# Reading a minibinder's interface with a transcriptional repressor

The surface this binder covers is mostly helical, with exposed phenylalanines and alanines among charged side chains, and strand and loop residues at its margins. It belongs to a transcriptional repressor from Actinomycetota, possibly a single domain of that protein.

Target sequence: MARPSHVRDAVREVIADSSRHDWSIDDLTAELAARGVAADFSSVFRALAFLEAEGAVSRVELGDGKARFEPTHGHHEHVRCESCGAVAAVPGCLLEAARPEVERQTGFSITGHSLLFTGLCSECAR

The starting minibinder, 76 residues long: PDLEAMSFEELAQYAANMDMERKGYSEKVAQFLIKKMRDYDSYEPLLRYVKEMVADPAAFDDGDTNADWEAVKAAQ

In silico complex, binder last:
Amino acid sequence: MARPSHVRDAVREVIADSSRHDWSIDDLTAELAARGVAADFSSVFRALAFLEAEGAVSRVELGDGKARFEPTHGHHEHVRCESCGAVAAVPGCLLEAARPEVERQTGFSITGHSLLFTGLCSECAR
Amino acid sequence: PDLEAMSFEELAQYAANMDMERKGYSEKVAQFLIKKMRDYDSYEPLLRYVKEMVADPAAFDDGDTNADWEAVKAAQ
Repeated sequence: MARPSHVRDAVREVIADSSRHDWSIDDLTAELAARGVAADFSSVFRALAFLEAEGAVSRVELGDGKARFEPTHGHHEHVRCESCGAVAAVPGCLLEAARPEVERQTGFSITGHSLLFTGLCSECAR
Repeated sequence: PDLEAMSFEELAQYAANMDMERKGYSEKVAQFLIKKMRDYDSYEPLLRYVKEMVADPAAFDDGDTNADWEAVKAAQ
């Protein structure tokens, strides 16, 4: 068992308590401060790296070049509205079904993938 | 030193050296942290990390030891 860490435990709680899938390090730092937990960028970074290594937190790519984080859970993908920026999770992934064919075509052993759909949310599609 | 003129690799080595000196991390643990930053393809997070290390050495006192990192590494 990893030894307790004040910042790491607080980050774990913030991410677990929320339905967000798009936490940035700056967002987490601000939320910790709102909860009375003083933490700087480097402390939050190390906390996230530790939680990712434990398998509690996963990195996500949302197309903005920032490191983003969510709770680790069953596989899902994301869709982002290119007009207003809204993000929704897409449960399940057709890409896992395609993995054997990609391995056959390329000869690679696939260890992961990243997929972001973009489009317009229902409000922006009108 | 002009941190903003450093390449990613220069900053990474600087951060690793300070992690080893300040936290007592082994080179393996320090490089594991650098790999996480590289996996994020994120120069700016590393630059902020190093700037904070330089500006306030106490900012790294978060309680995670080298042994804690070795344990979580081994569990992967």

All structures and binding outcomes here come from computation, and none has been measured. Each trial is compared with the working design, the best variant up to that point. Target residues are labelled as such, and all others belong to the binder.

## Tyr49Met

What happens when Tyr49Met replaces a ring in helix 3 with a flexible chain? The substitution is predicted to be tolerated, without gain, so Tyr49 stays. Methionine keeps tyrosine's contacts with target Ser42 and Phe45 and adds target Phe41, but loses the hydrogen bond to target Arg46. The new packing may offset that loss.

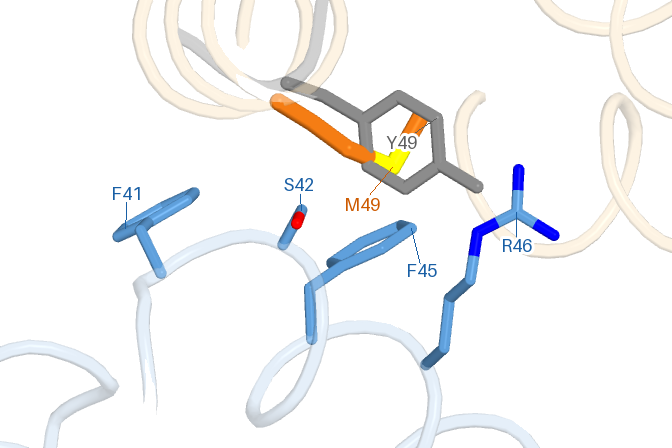
Tyr49Met, with the old side chain gray, the new one orange, and target Phe41, Ser42, Phe45 and Arg46 blue. Throughout, dashed lines are the polar contacts of just the one model drawn; the text counts only contacts that most of the models share.

## Pro45Ala and Arg48Met

How does helix 3 take Pro45Ala with Arg48Met? The variant is about level by the score and is set aside. Both positions still touch target Phe41, while Arg48's salt bridge to target Asp26 disappears, suggesting that this charge pair is dispensable.

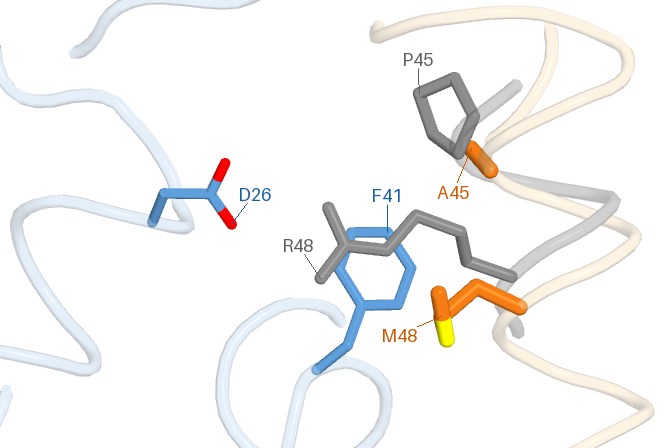
Pro45Ala and Arg48Met beside target Asp26 and Phe41.

## Asp39Glu and Pro45Glu

What about two glutamates, Asp39Glu in helix 2 and Pro45Glu in helix 3? This pair is superior by the score and enters the working design. Position 39 keeps its backbone hydrogen bond to target Arg59, though now near the like charge of target Glu52, and position 45 stays against target Phe41. Elsewhere, Ala59 gains backbone hydrogen bonds to target Asp40 and Arg46. The benefit may be indirect, and neither substitution can claim it alone.

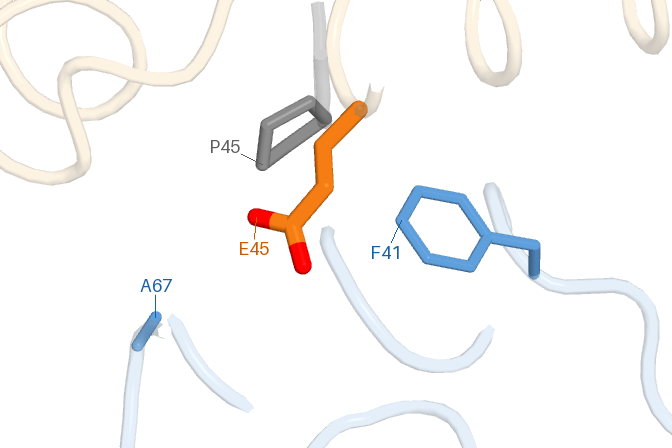
Pro45Glu with target Phe41 and Ala67.

## Tyr25Leu and Glu52Lys

Where does Tyr25Leu, in a loop, lead alongside the helix 3 charge reversal Glu52Lys? Together they are predicted to destabilize the complex and are dropped. Lys52 forms a salt bridge with target Asp40 but surrenders glutamate's hydrogen bonds to the backbone of target Phe41 and Ser42. Leu25 loses tyrosine's faint contact with target Arg46. Matching charges does not guarantee a better design.

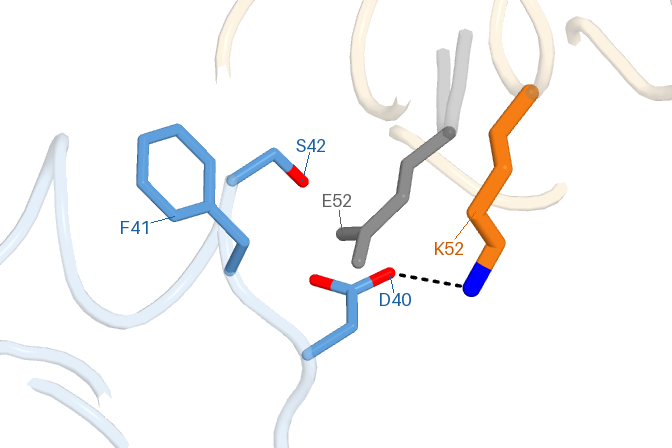
Glu52Lys near target Asp40, Phe41 and Ser42.

## Asp41Leu

Does Asp41Leu, in the loop after helix 2, make a difference? It is predicted to stabilize the complex greatly and is carried forward. Aspartate has no steady target contact, whereas leucine nestles against target Phe41 and Phe45. Covering these rings with a nonpolar side chain probably explains the gain, since it shields them from water.

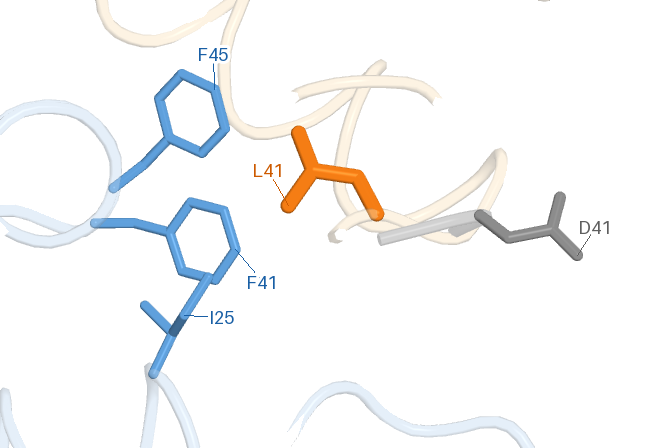
Asp41Leu with target Ile25, Phe41 and Phe45, the old binder overlaid on the new pose.

## Lys36Phe

How does an aromatic ring fare in helix 2, through Lys36Phe? It is predicted to be tolerated but no better, and Lys36 remains. Lysine already lies along target Phe45 and Ala49 while pairing with target Glu52. Phenylalanine touches the same residues without the salt bridge, apparently an even exchange.

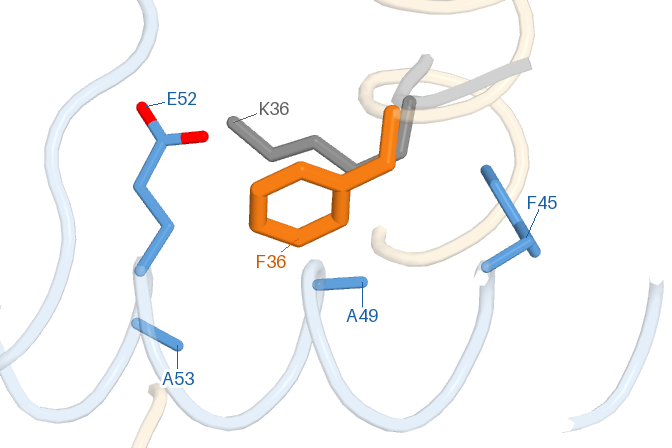
Lys36Phe among target Phe45, Ala49, Glu52 and Ala53.

## Glu39Pro and Asp56Asn

What follows from removing two acids, with Glu39Pro in helix 2 and Asp56Asn in a loop? The result is inferior by the score and is not kept. Like-charge encounters with target Glu52 and Asp40 vanish, and Asn56 hydrogen-bonds to the latter. However, Lys36 and Tyr40 both lose contact with target Phe45. Proline, lacking a backbone amide hydrogen, may disturb their helix.

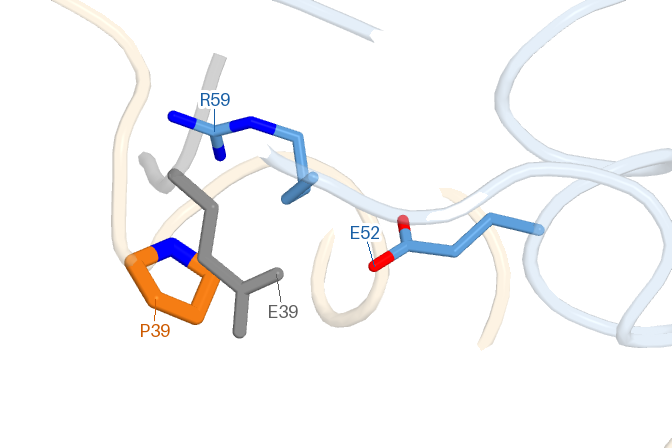
Glu39Pro beside target Glu52 and Arg59.

## Glu52Gln and Asn66Asp

Does it matter if Glu52Gln and Asn66Asp move a negative charge from helix 3 to helix 4? By the score it hardly does, and the working design stands. Glutamine sheds the like charge near target Asp40 but also the hydrogen bonds to the target backbone, effects that may cancel. Neither residue at position 66 steadily contacts the target.

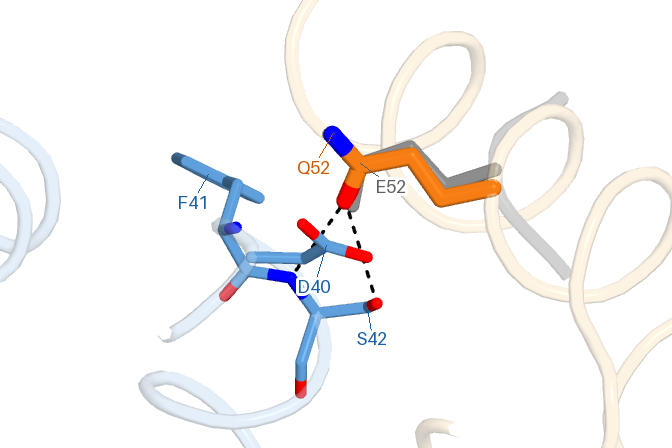
Glu52Gln with target Asp40, Phe41 and Ser42.

## Glu45Trp and Val72Asn

What comes of adding bulk to helix 3 with Glu45Trp and polarity to helix 4 with Val72Asn? The combination is predicted to be neutral and is left behind. Trp45 keeps contact with target Phe41 and rests against target Asp26 without glutamate's repulsion. Asn72 hydrogen-bonds to the backbone of target Phe50 but loses valine's contact with target Glu54. Gains and losses seem to balance.

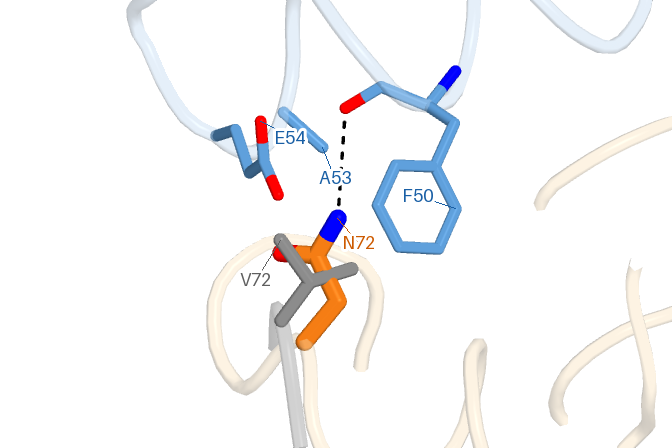
Val72Asn near target Phe50, Ala53 and Glu54.

## Tyr49Met and Asp64Ile

How does Tyr49Met behave together with the loop substitution Asp64Ile? The pair is predicted to be advantageous, and both join the working design. Met49 keeps tyrosine's packing but not its hydrogen bond. Ile64 gives up a salt bridge with target Arg8 and lies against target Arg8, Arg46 and Phe50, while Asp19 gains a salt bridge to target Arg46. Since Tyr49Met alone is neutral in the starting design, isoleucine is the likelier contributor, perhaps because it suits both the ring and the arginines' hydrocarbon stems.

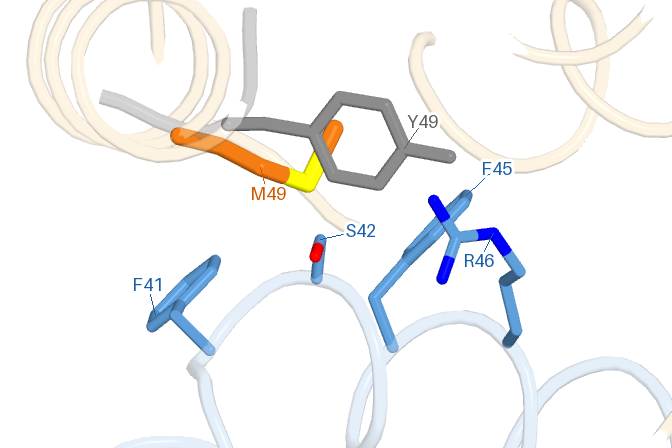
Tyr49Met beside target Phe41, Ser42, Phe45 and Arg46.

## Glu45Asp and Glu52Ser

What if Glu45Asp and Glu52Ser shorten two side chains in helix 3? The shortening is predicted to be tolerated, though both glutamates stay. Asp45 reproduces the old contacts. Ser52 exchanges hydrogen bonds with target Phe41 and Ser42 for one with target Asp40, plausibly a fair trade.

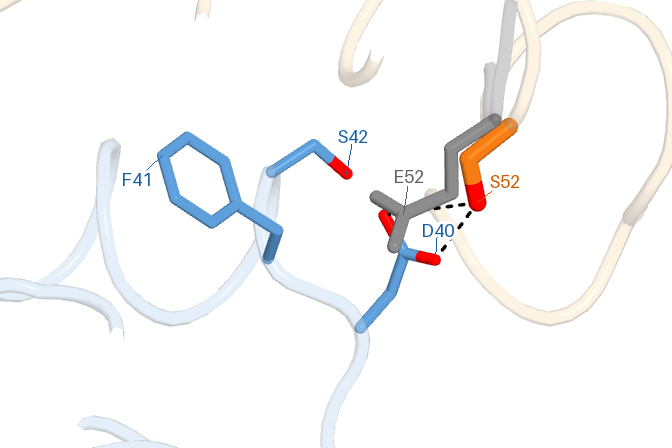
Glu52Ser with target Asp40, Phe41 and Ser42.

## Leu33Ala and Glu39His

How does helix 2 respond to Leu33Ala with Glu39His? This variant is far inferior by the score and is discarded. Alanine cannot reach target Phe45 as leucine does, and histidine replaces the salt bridge to target Arg59 with a backbone hydrogen bond. Lys36 and Tyr40 also lose nonpolar contacts, suggesting a loosened hydrophobic cluster, though either substitution could contribute.

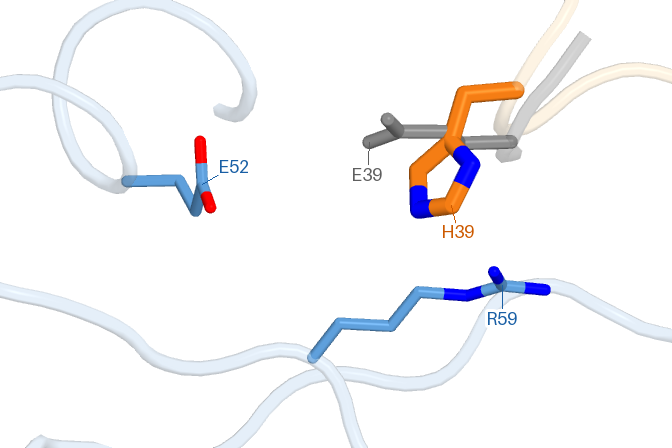
Glu39His near target Glu52 and Arg59.

## Tyr40Arg and Ile64Tyr

What is the effect of Tyr40Arg in helix 2 with Ile64Tyr in the loop? They are predicted to be damaging, so neither is kept. Tyr40 spans target Phe45, Leu48, Ala49, Arg59 and Phe69 and hydrogen-bonds to target Glu52. Arginine makes a salt bridge with that glutamate but abandons much of the packing, a likely cost. Tyr64 keeps target Arg8 and Phe50 while trading target Arg46 for target Ala47.

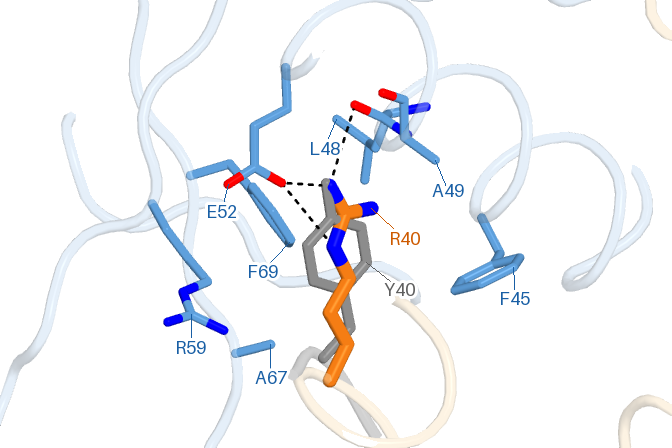
Tyr40Arg among target Phe45, Leu48, Ala49, Glu52, Arg59 and Phe69.

## Tyr40Gln and Trp69Leu

And if Tyr40Gln comes with Trp69Leu in helix 4? The pair is predicted to destabilize the complex severely and is dropped. Glutamine retains the hydrogen bond to target Glu52 but otherwise meets only target Phe69. Leucine loses tryptophan's hold on target Ala49 and Phe50. Broad aromatic surfaces appear to matter, although the two losses cannot be separated.

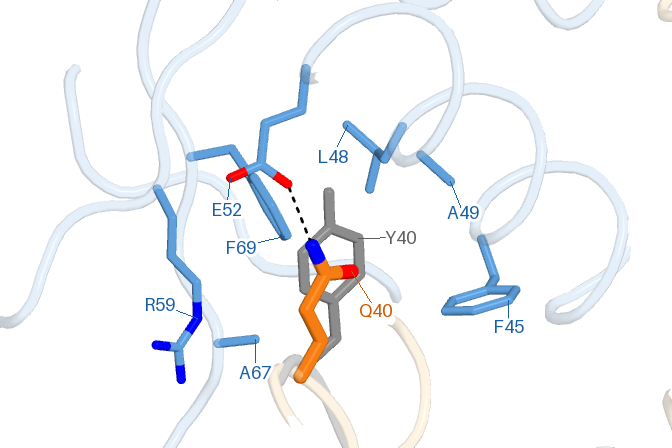
Tyr40Gln with target Phe45, Leu48, Ala49, Glu52, Arg59 and Phe69.

## Asp19Leu and Phe32Tyr

What do Asp19Leu in helix 1 and Phe32Tyr in helix 2 bring? They are about equal to the working design by the score, so it stands. Leu19 turns a salt bridge with target Arg46 into simple packing. Tyr32 settles against target Ala49 and Ala53, which phenylalanine only grazes, and hydrogen-bonds to the former's backbone. One change may compensate for the other.

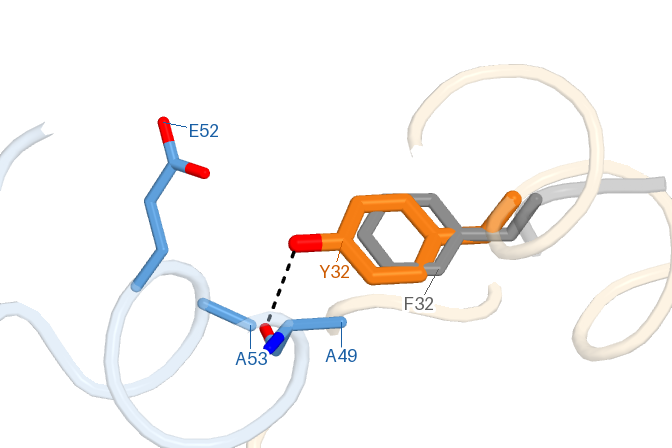
Phe32Tyr beside target Ala49, Glu52 and Ala53.

## Asp62Tyr and Ile64Tyr

How do two tyrosines, Asp62Tyr and Ile64Tyr, suit the loop before helix 4? This combination is predicted to be damaging and goes no further. Asp62 pairs with target Arg46, touches target Val7 and Ser43, and makes a backbone hydrogen bond to target Ser5, whereas Tyr62 holds no steady contact. Tyr64 adds target Ala47 to isoleucine's partners, which apparently cannot compensate.

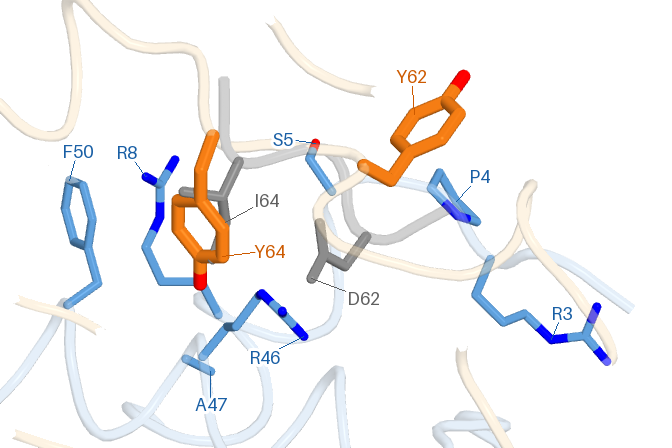
Asp62Tyr and Ile64Tyr with target Ser5, Arg8, Arg46, Ala47 and Phe50.

## Arg48Gln and Gln76Ile

Does Arg48Gln in helix 3, with Gln76Ile at the binder's end, shift the balance? The pair is predicted to be tolerated, without earning a place. Gln48 lets go of target Asp26 and Phe41, and Ile76 loses a hydrogen bond to the backbone of target Ala53. These contacts may be minor, or offset as Phe32 and Ala75 meet that alanine.

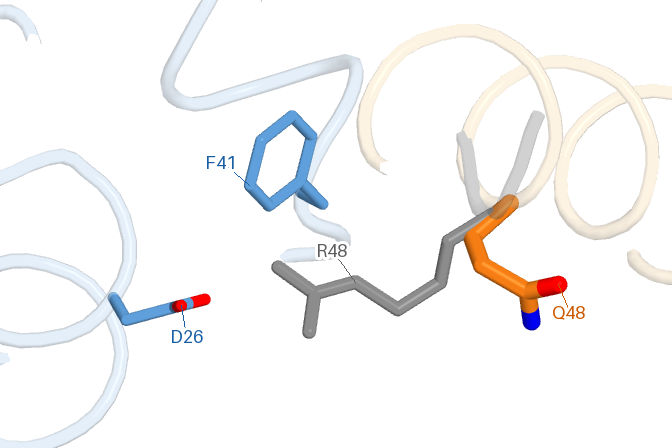
Arg48Gln near target Asp26 and Phe41.

## Glu39Gln and Glu52Val

What happens when Glu39Gln and Glu52Val remove charges from helices 2 and 3? Little changes by the score, and the glutamates remain. The salt bridge to target Arg59 and the hydrogen bonds to target Phe41 and Ser42 disappear. So do the like-charge encounters with target Glu52 and Asp40, perhaps repaying the loss.

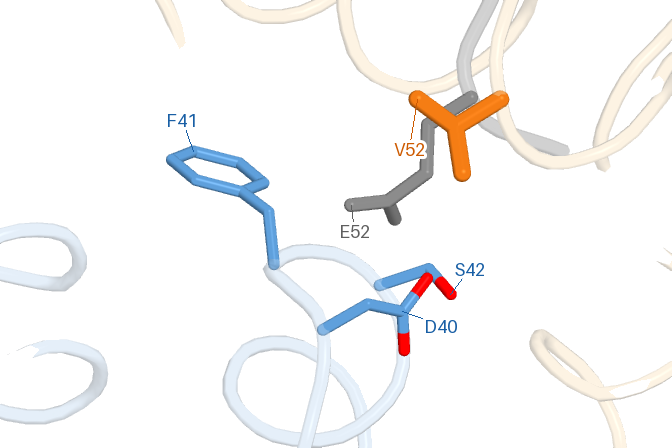
Glu52Val with target Asp40, Phe41 and Ser42.

## Leu33Arg

How does a positive charge fare in helix 2, through Leu33Arg? It is predicted to be highly damaging, and Leu33 stays. Leucine rests on target Phe45, whereas arginine lies against the similarly charged target Arg46. Lost hydrophobic contact and added repulsion probably act together.

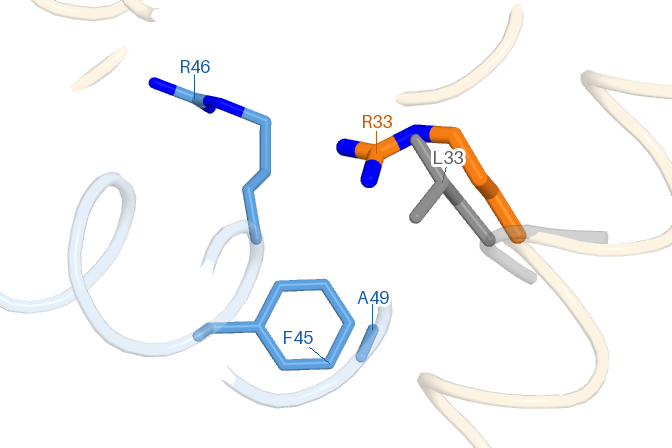
Leu33Arg beside target Phe45, Arg46 and Ala49.

## The resulting design

The best design of the series carries Asp39Glu, Asp41Leu, Pro45Glu, Tyr49Met and Asp64Ile. It is far superior to the start by the score, and its interface is predicted with confidence.

Its sequence: PDLEAMSFEELAQYAANMDMERKGYSEKVAQFLIKKMREYLSYEELLRMVKEMVADPAAFDDGITNADWEAVKAAQ

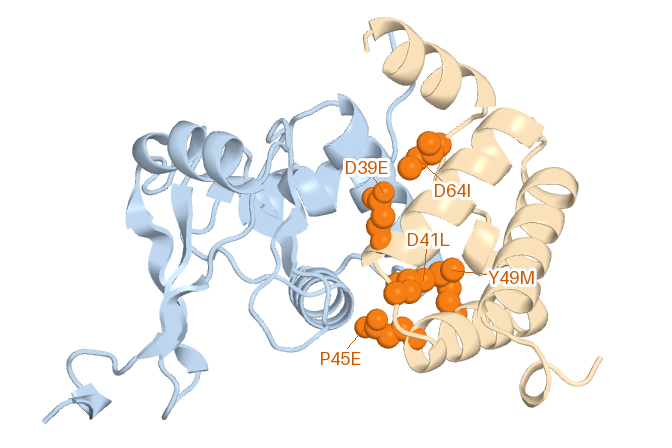
The whole final complex, with the target pale blue, the binder pale orange, and side chains that differ from the start as orange spheres.

## What this target wants from a binder

The predictions favor nonpolar cover over the target's exposed phenylalanines. The clearest cases, each tested alone, are Leu41 against target Phe41 and Phe45, and Leu33 against target Phe45. Paired substitutions also support a broad aromatic residue at position 40 and, less directly, Ile64 and Trp69 around target Phe50, with a small acid at position 62 facing target Arg46.

Other positions allow more choice. Position 49 accepts tyrosine or methionine, position 36 accepts lysine or phenylalanine, and positions 45, 48 and 52 take varied side chains. Position 39 accommodates glutamate or glutamine.

The predictions disfavor arginine at position 33 and aspartate at position 41. With less certainty, because these changes come in pairs, they also argue against shrinking Leu33, removing the rings at positions 40 and 69, and placing proline or histidine at 39, lysine at 52, or tyrosine at 62 and 64. On this surface, they favor preserving hydrophobic packing over trading it for a salt bridge.